# Side-chain changes in a minibinder for the glycerol-3-phosphate regulon repressor

The target was the glycerol-3-phosphate regulon repressor from Bacillota, or possibly one domain of it: MAQSAMLKEERHQQILNILYASGKVNVEELTRVFGCSHDTIRRDLSELEEQGILKRVYGGAIPWKRPAPGIDARKNVDKDEKYLVARKAVELVHPGELIAIDGGTTNTLFVSLLPVSIRLRVVTNSFPVAEELRKRPNADVTFLGGHYNKGSQTTVGELVLSQLKDYRFDQCFLGAYAVDAKRGVSVPYPYEDEAPVKKYLAENCRELNVLCDNSKLDKEANYIVCPLERITHLVCSRRVPEEMKKRYLNKII

The starting design was a 63-residue minibinder: MTKEEEIRYKLISLQMIDILFALVKAKNNSTSGKERKELKEAIEKLEKIYIAHLDETDRRKRQ

The two are predicted to dock like this:
């Protein structure tokens, strides 16, 4: 058993499968299942906890149930990093386009930096984004109705999706919670209802822009949105090492 | 880097961002092509300084 131990990546995935199927894992049980030392399993659980995927408890771990902060709590977090992302996003906008913009503090900041006279057709499910666009007299705004998620201040659910069915956008601008080179874009608890909306938008635009300050890179959450290959521009705050650019298929700008 | 140094570097960063916001808003509201060009150049120069400040902060944290 120990001499044929799984690769670390495979072991982490199996730990997560067991965790979400049973609601908890125990270090003693995992050592027997994987044929690893207690120290190896404890290290694995600590690494997964640092990634925000599970929570360590005495003798094991439970699913991560800590809610990701809401939009109001995030408003001033890393505003300096979000400024750089938002400034780059403004340069991608072409007057006269039909674009979708979803929620998030970075998207709200992006819209606030648009020229006052900008001519656009915008579809959004975000109250903060819609409010910023009220100040742009030449922006035609469609706000999507639906079930209101107070934490993200966005509408979600099947009514939002049904309103989107007849659109093909020139560009979409998606906020990000987590982006990983292998797993793509994902959304954490308790904002899982955003994932179907983000997924639909990603599949129904010509160019997909994901607004992702550097703190969101190499992060995974539980609710899948789209693969890395779908992204046209991964708009980040600062330069990254050349090796990281290559892992992200040179999509980081 | 000490806690005091971290706070000081963060405050400088936030001050630069406040100035950048003001310059971008002024450019966005300008109807003069010459004025917009001058503001664009000022914004670009300050953004370079700001990025250099962030890079220096990162370097000091690694030390």
């Amino acid at each position: 058993m120990a001499q044929s131990a799984m690769l670390k990546e495979e072991r982490h995935q199996q730990i997560l499968n067991i965790l979400y199927a049973s609601g908890k894992v125990n270090v003693e049980e995992l050592t027997r299942v994987f044929g690893c030392s207690h120290d190896t399993i404890r290290r694995d659980l600590s690494e997964l906890e640092e990634q925000g995927i599970l929570k360590r408890v005495y003798g094991g771990a439970i699913p991560w149930k800590r809610p990701a902060p809401g939009i109001d709590a995030r408003k001033n977090v890393d505003k300096d990093e979000k400024y750089l992302v938002a400034r780059k996003a403004v340069e991608l906008v072409h007057p006269g386009e039909l674009i979708a913009i979803d929620g998030g503090t970075t998207n709200t900041l992006f819209v606030s930096l648009l020229p006052v006279s900008i001519r656009l057709r915008v579809v959004t499910n975000s109250f903060p984004v819609a409010e910023e666009l009220r100040k742009r007299p030449n922006a035609d705004v469609t706000f999507l109705g639906g079930h209101y998620n107070k934490g993200s201040q966005t509408t979600v659910g099947e009514l939002v999706l049904s309103q989107l069915k007849d659109y093909r956008f020139d560009q979409c601008f998606l906020g990000a919670y987590a982006v990983d080179a292998k797993r793509g874009v994902s959304v954490p608890y308790p904002y899982e209802d955003e994932a179907p909306v983000k997924k639909y938008l990603a599949e129904n635009c010509r160019e997909l822009n994901v607004l992702c300050d550097n703190s969101k890179l190499d992060k995974e959450a539980n609710y899948i949105v789209c693969p890395l290959e779908r992204i046209t521009h991964l708009v980040c705050s600062r330069r990254v090492p050349e090796e990281m650019k290559k892992r992200y298929l040179n999509k980081i700008i | 880097m000490t806690k005091e140094e971290e706070i000081r570097y963060k405050l400088i960063s936030l001050q630069m961002i406040d100035i950048l916001f003001a310059l971008v808003k002024a450019k966005n509201n300008s109807t003069s092509g010459k004025e917009r060009k001058e503001l664009k150049e000022a914004i670009e120069k300050l953004e370079k300084i700001y990025i250099a400040h962030l890079d220096e902060t990162d370097r000091r944290k690694r030390q």

The site centered on a target helix carrying K79, D80, Y83, L84 and R87, a mix of charged and hydrophobic side chains. The binder's first helix lay against this stretch and reached target L109, L113 and the loop after them. Its second helix met the same stretch and continued to target R238.

The structures and binding effects described here may be plausible, but all were computed, not measured. Each design was built on and compared with the working design, the best one up to that point.

## 1. L20Y

Binder L20, in the first helix, rested against target Y83. Replacing it with tyrosine lowered predicted affinity, and the change was dropped. The calculation could not place this design with confidence, so its contacts were unknown. The larger, more rigid ring may have been hard to fit beside the target's own tyrosine.

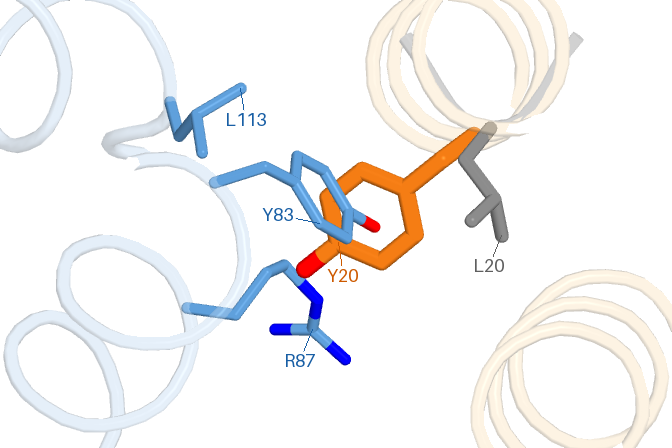
L20Y overlaid on the earlier pose near target Y83, R87 and L113, with the old side chain gray, the new one orange and target residues blue. These views use one predicted model apiece and draw its polar contacts as dashes; only those that persist from model to model count as bonds in the text.

## 2. K10H + N28R

Two polar positions in the first helix changed together. K10 had formed a salt bridge with target D80, while N28 had hydrogen-bonded to the backbone of target L113 and L114 and touched P115.

The pair came out behind in the prediction, with no reliable pose. Histidine is mostly uncharged at neutral pH, and arginine is much longer than asparagine, so either change could have disrupted the original contacts.

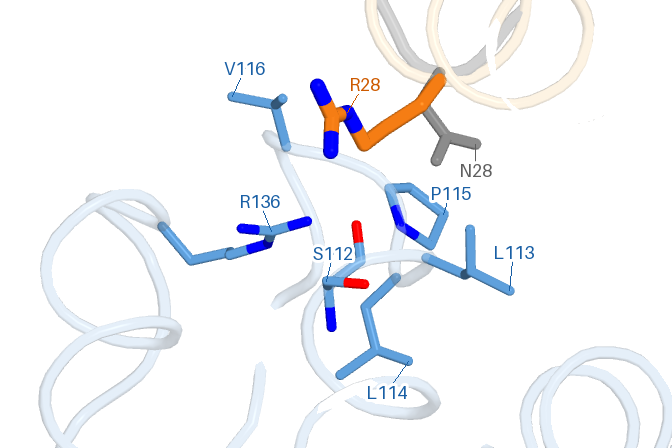
N28R overlaid on the earlier pose near target L113, L114 and P115.

## 3. L20A

Here the leucine leaning on target Y83 was trimmed to alanine. Predicted affinity stayed about level, and the working design kept L20. Alanine still reached Y83, suggesting that this contact did not require a large side chain.

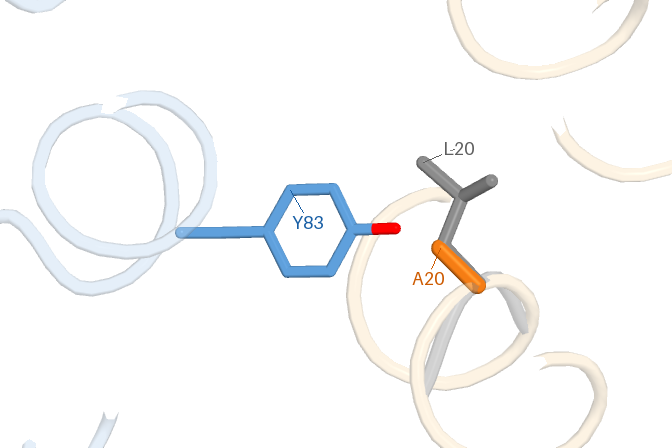
L20A beside target Y83, with the old binder overlaid on the new pose.

## 4. S13Y + Y50H

Binder S13, in the first helix, had hydrogen-bonded to target D80. Y50, in the second, had bonded to that residue's backbone and lain against target D80 and L84.

The calculation showed no clear preference, and neither change was kept. H50 preserved the tyrosine's contacts, whereas Y13 only grazed D80. Binder V24 gained contact with target Y83 as I17 lost it. The changes could have been individually mild or could have offset each other.

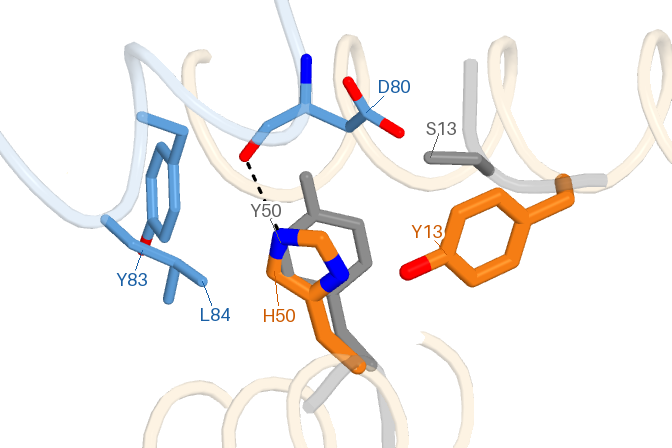
S13Y + Y50H near target D80, Y83 and L84, with the old binder overlaid on the new pose.

## 5. E47W

In the binder's second helix, E47 hydrogen-bonded to target Y83, packed against it and formed a salt bridge with target R87. With tryptophan there, the modelled interaction got weaker. No trustworthy pose emerged, but a bulky, neutral ring was probably a poor substitute for a carboxylate facing a hydroxyl and a positive charge.

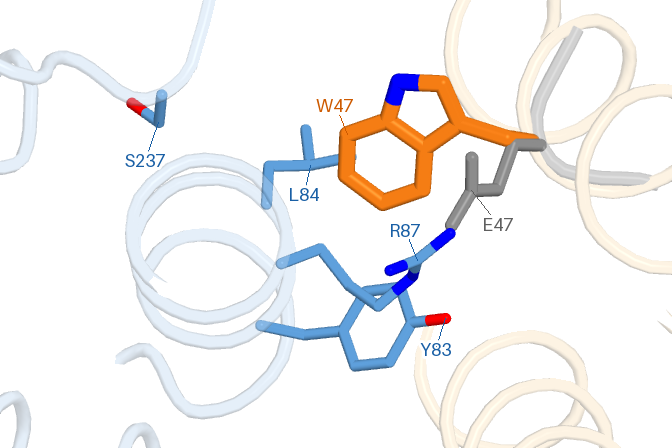
E47W overlaid on the earlier pose near target Y83, L84 and R87.

## 6. E47L

The same glutamate, partner to target Y83 and R87, became leucine. This design was disfavored by the calculation and could not be confidently positioned. Leucine is much closer to glutamate in size than tryptophan is, so lost polar contacts seemed a likelier explanation than bulk alone.

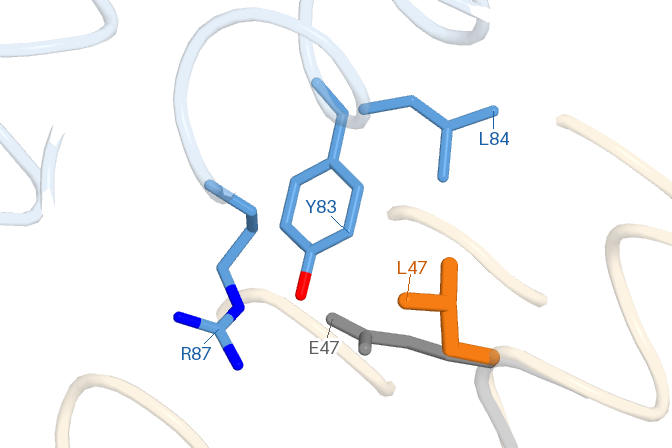
E47L overlaid on the earlier pose near target Y83, L84 and R87.

## 7. I17L + E47F

Binder I17, which sat against target D80 and Y83, became leucine, while phenylalanine replaced the glutamate facing target Y83 and R87.

Predicted affinity fell, leaving the starting sequence as the working design. The pose was uncertain. Losing the carboxylate might have been enough to explain the result, and the effect of I17L could not be separated out.

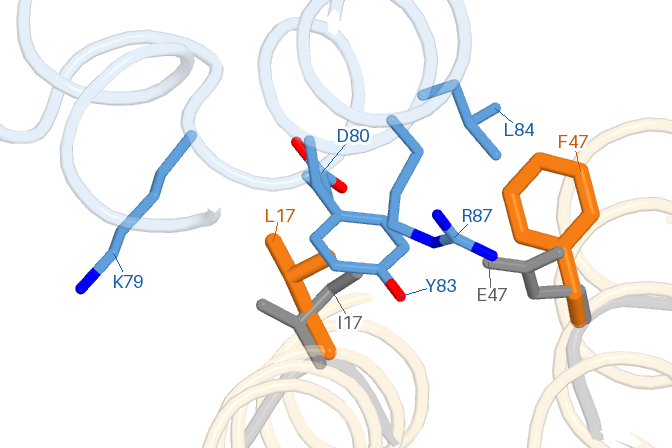
I17L + E47F overlaid on the earlier pose near target K79, D80, Y83, L84 and R87.

## 8. F21I

F21, in the binder's first helix, occupied a patch formed by target K79, Y83, L109 and L113. Swapping it for isoleucine raised predicted affinity, and F21I entered the working design.

I21 still touched K79, Y83 and L109 but no longer reached L113. A compact, branched side chain may have sat more comfortably in this patch than the broad aromatic ring, even though it touched less of the target.

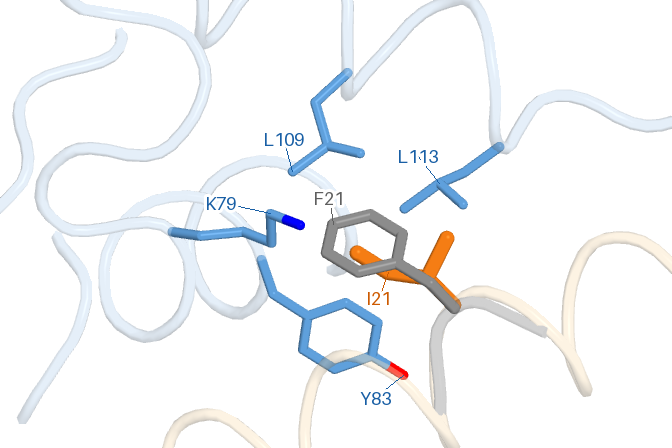
F21I among target K79, Y83, L109 and L113, with the old binder overlaid on the new pose.

## 9. E47D

This change shortened the binder's acidic side chain facing target Y83 and R87 by one methylene group. Predicted affinity decreased, so glutamate stayed.

D47 retained both the hydrogen bond and the salt bridge but stopped packing against Y83, while binder L54 picked up target L84. Charge alone was apparently insufficient. Glutamate's length probably let it lie along the ring while also reaching its polar partners.

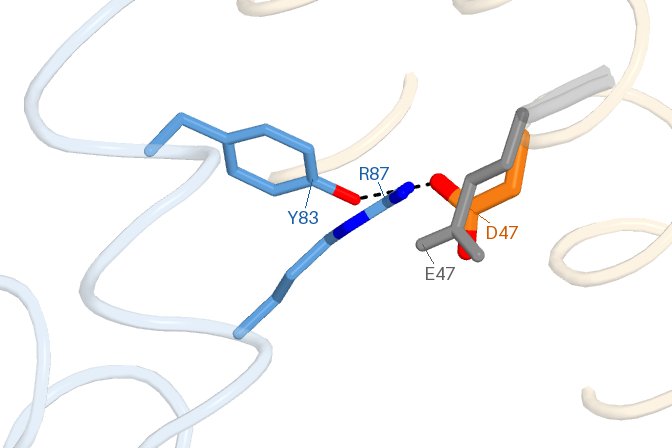
E47D beside target Y83 and R87.

## 10. I17A

In the working design, I17 of the first helix touched target K79, D80 and Y83. The alanine version came out ahead in the prediction, and I17A was carried forward with F21I.

A17 touched only D80 in this model, but other contacts appeared: binder K10 and S13 packed against target D80, and binder K25 against target L113. Removing bulk may have allowed the helix to settle better along the surface.

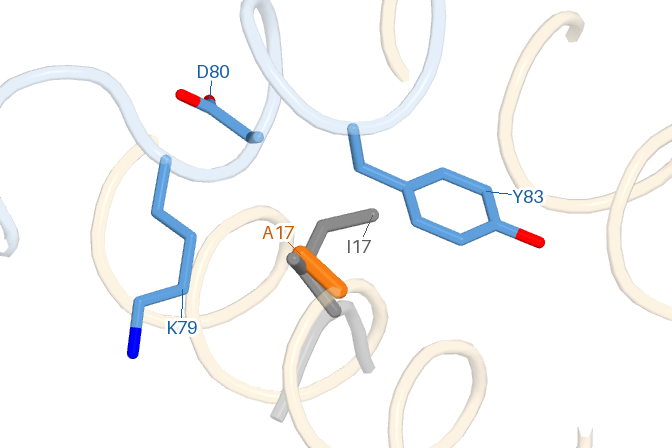
I17A beside target K79, D80 and Y83.

## 11. I21M

Methionine replaced the binder isoleucine nestled among target K79, Y83 and L109. The modelled interaction weakened, and I21 remained.

M21 reached the same residues, but binder D18 lost a salt bridge to target K79. Binder E47 and Y50 also stopped packing against target Y83 and D80, respectively. Like phenylalanine, methionine extends farther than isoleucine, which may have disturbed the fit of its neighbors.

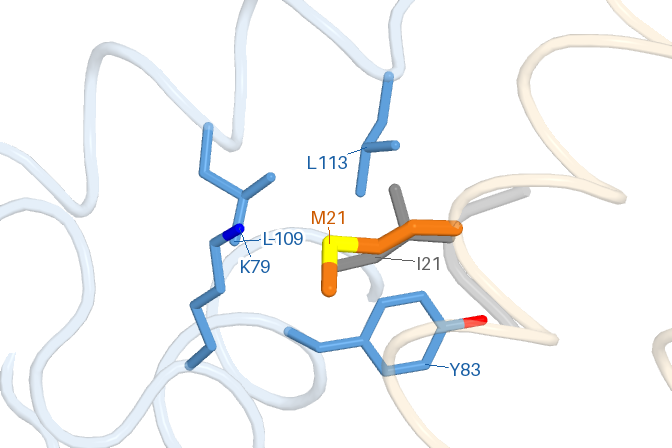
I21M among target K79, Y83, L109 and L113.

## 12. R8H

Early in the first helix, binder R8 hydrogen-bonded to the backbone of target R32. Histidine left predicted affinity essentially unchanged and was not adopted. H8 made no lasting target contact, while binder K10 gained one with target A21. The lost bond was perhaps worth little, or was compensated.

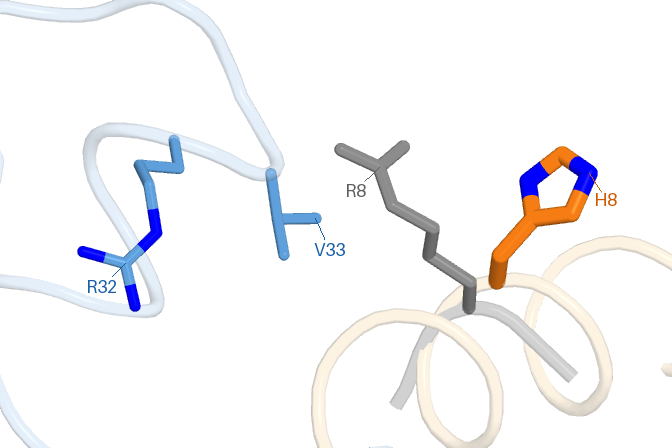
R8H near target R32 and V33.

## 13. Q15V

Binder Q15, also in the first helix, only brushed target Q14. With valine, the design came out about even in the prediction, so Q15 stayed.

V15 had no steady partner. Binder I7 gained contact with target E29, and L54 lost a backbone hydrogen bond to target R238. Position 15 seemed too peripheral for this swap to matter much.

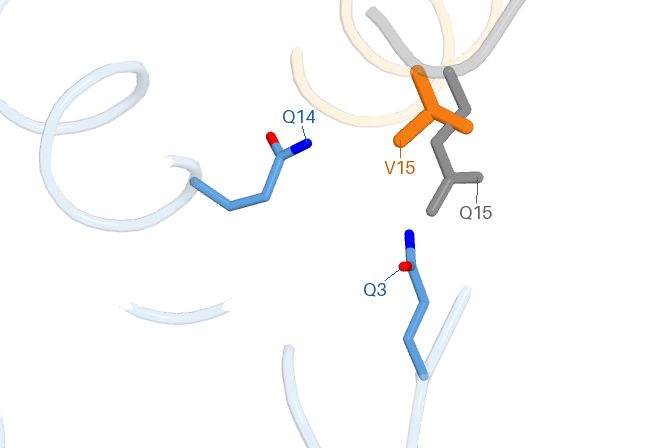
Q15V near target Q3 and Q14.

## 14. L20Y + Y50I

Each binder helix received a change. L20 had rested on target Y83, while Y50 had touched target D80 and L84 and hydrogen-bonded to the D80 backbone.

Predicted affinity fell sharply, and both changes were discarded. Y20 contacted target Y83 and R87, and I50 traded the old partners for Y83. Binder E47 lost its hydrogen bond and packing with Y83, and V24 lost contact with R87. Crowding around Y83 may have displaced the glutamate. L20Y had already been disfavored alone, but each change's share here was unresolved.

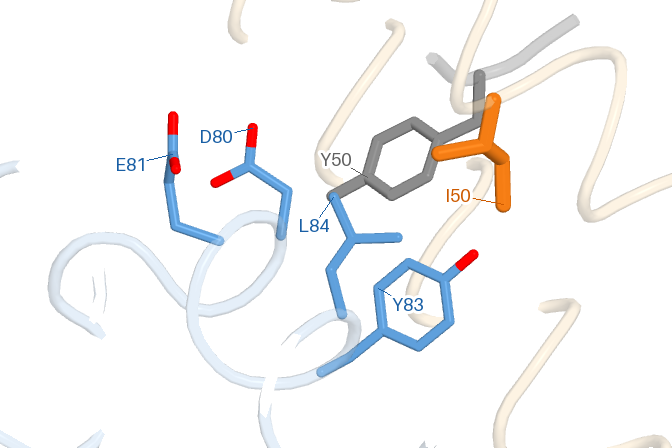
Y50I near target D80, E81, Y83 and L84.

## 15. D55Q

Binder D55, in the second helix, had begun with a salt bridge to target R238 but made only glancing contact in the working design. Glutamine left the modelled interaction about as strong as before and was not kept.

Q55 skimmed target R239, and binder L54 lost its packing and backbone hydrogen bond with R238. The negative charge at position 55 appeared dispensable.

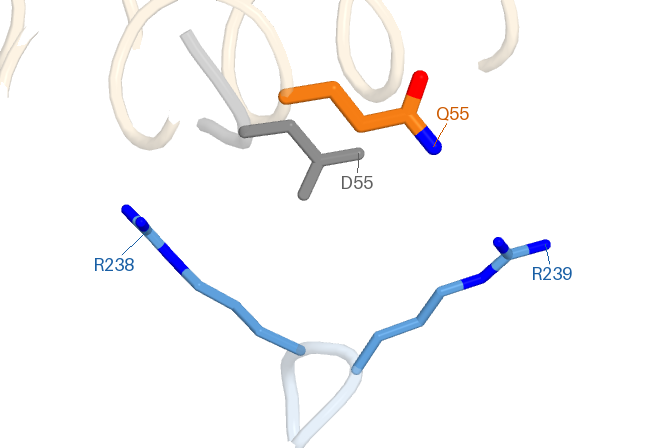
D55Q near target R238 and R239.

## 16. Y50L + D55A

Leucine replaced binder Y50, which lay against target D80 and L84 and bonded to the D80 backbone. Alanine replaced D55, at the fringe of target R238.

Predicted affinity increased greatly, and both changes joined the working design. L50 touched only L84, and A55 had no steady contact. Binder I51 gained packing with target L84, and L14 with target D78. Binder K10 and K25 stopped packing against target D80 and L113, respectively, and L54 lost its backbone bond to R238.

Leucine may have made a better hydrophobic fit with L84. The neutral result for D55Q hinted that position 50 mattered more, but neither Y50L nor D55A was tried alone.

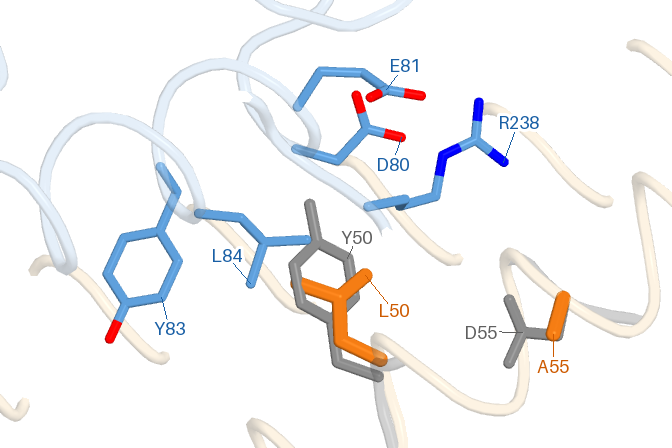
Y50L + D55A near target D80, E81, Y83, L84 and R238.

## The final design

The best design overall carried I17A + F21I + Y50L + D55A and came out far ahead of the start in the prediction, with a confidently modelled interface.

Its sequence was: MTKEEEIRYKLISLQMADILIALVKAKNNSTSGKERKELKEAIEKLEKILIAHLAETDRRKRQ

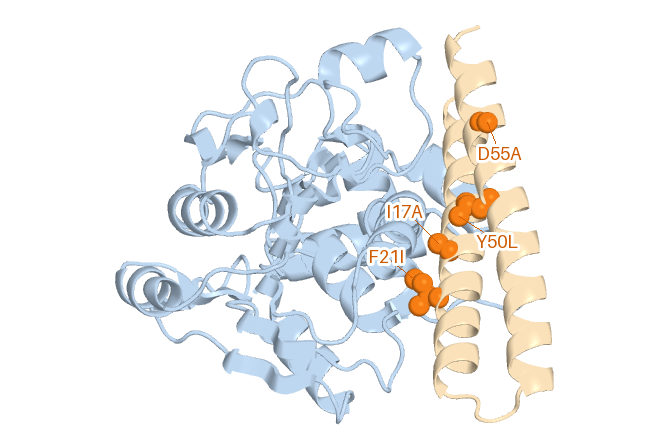
The final complex, with the target pale blue, the binder pale orange and side chains that differ from the start as orange spheres.

## What this target wants from a binder

The predictions favored compact hydrophobic side chains against the target helix from K79 to R87. On the binder, that meant alanine over isoleucine at 17, and isoleucine over phenylalanine or methionine at 21. Leucine at 50, facing target L84, was favored together with alanine at 55.

The clearest polar preference was glutamate at binder position 47, whose charge and length seemed suited to target Y83 and R87. The final model also held binder K10 and S13 against target D80, D18 against target K79, N28 against the backbone of target L113 and L114, and D58 against target R238, although none of these was changed alone. Binder positions 8, 15 and 55 tolerated the single changes tried, and position 20 accepted leucine or alanine.

The calculations argued against replacing binder E47, even with aspartate, against tyrosine at 20, especially alongside Y50I, and against the K10H + N28R pair. Overall, they favored packing that left room around target Y83 and preserved the polar contacts beside it.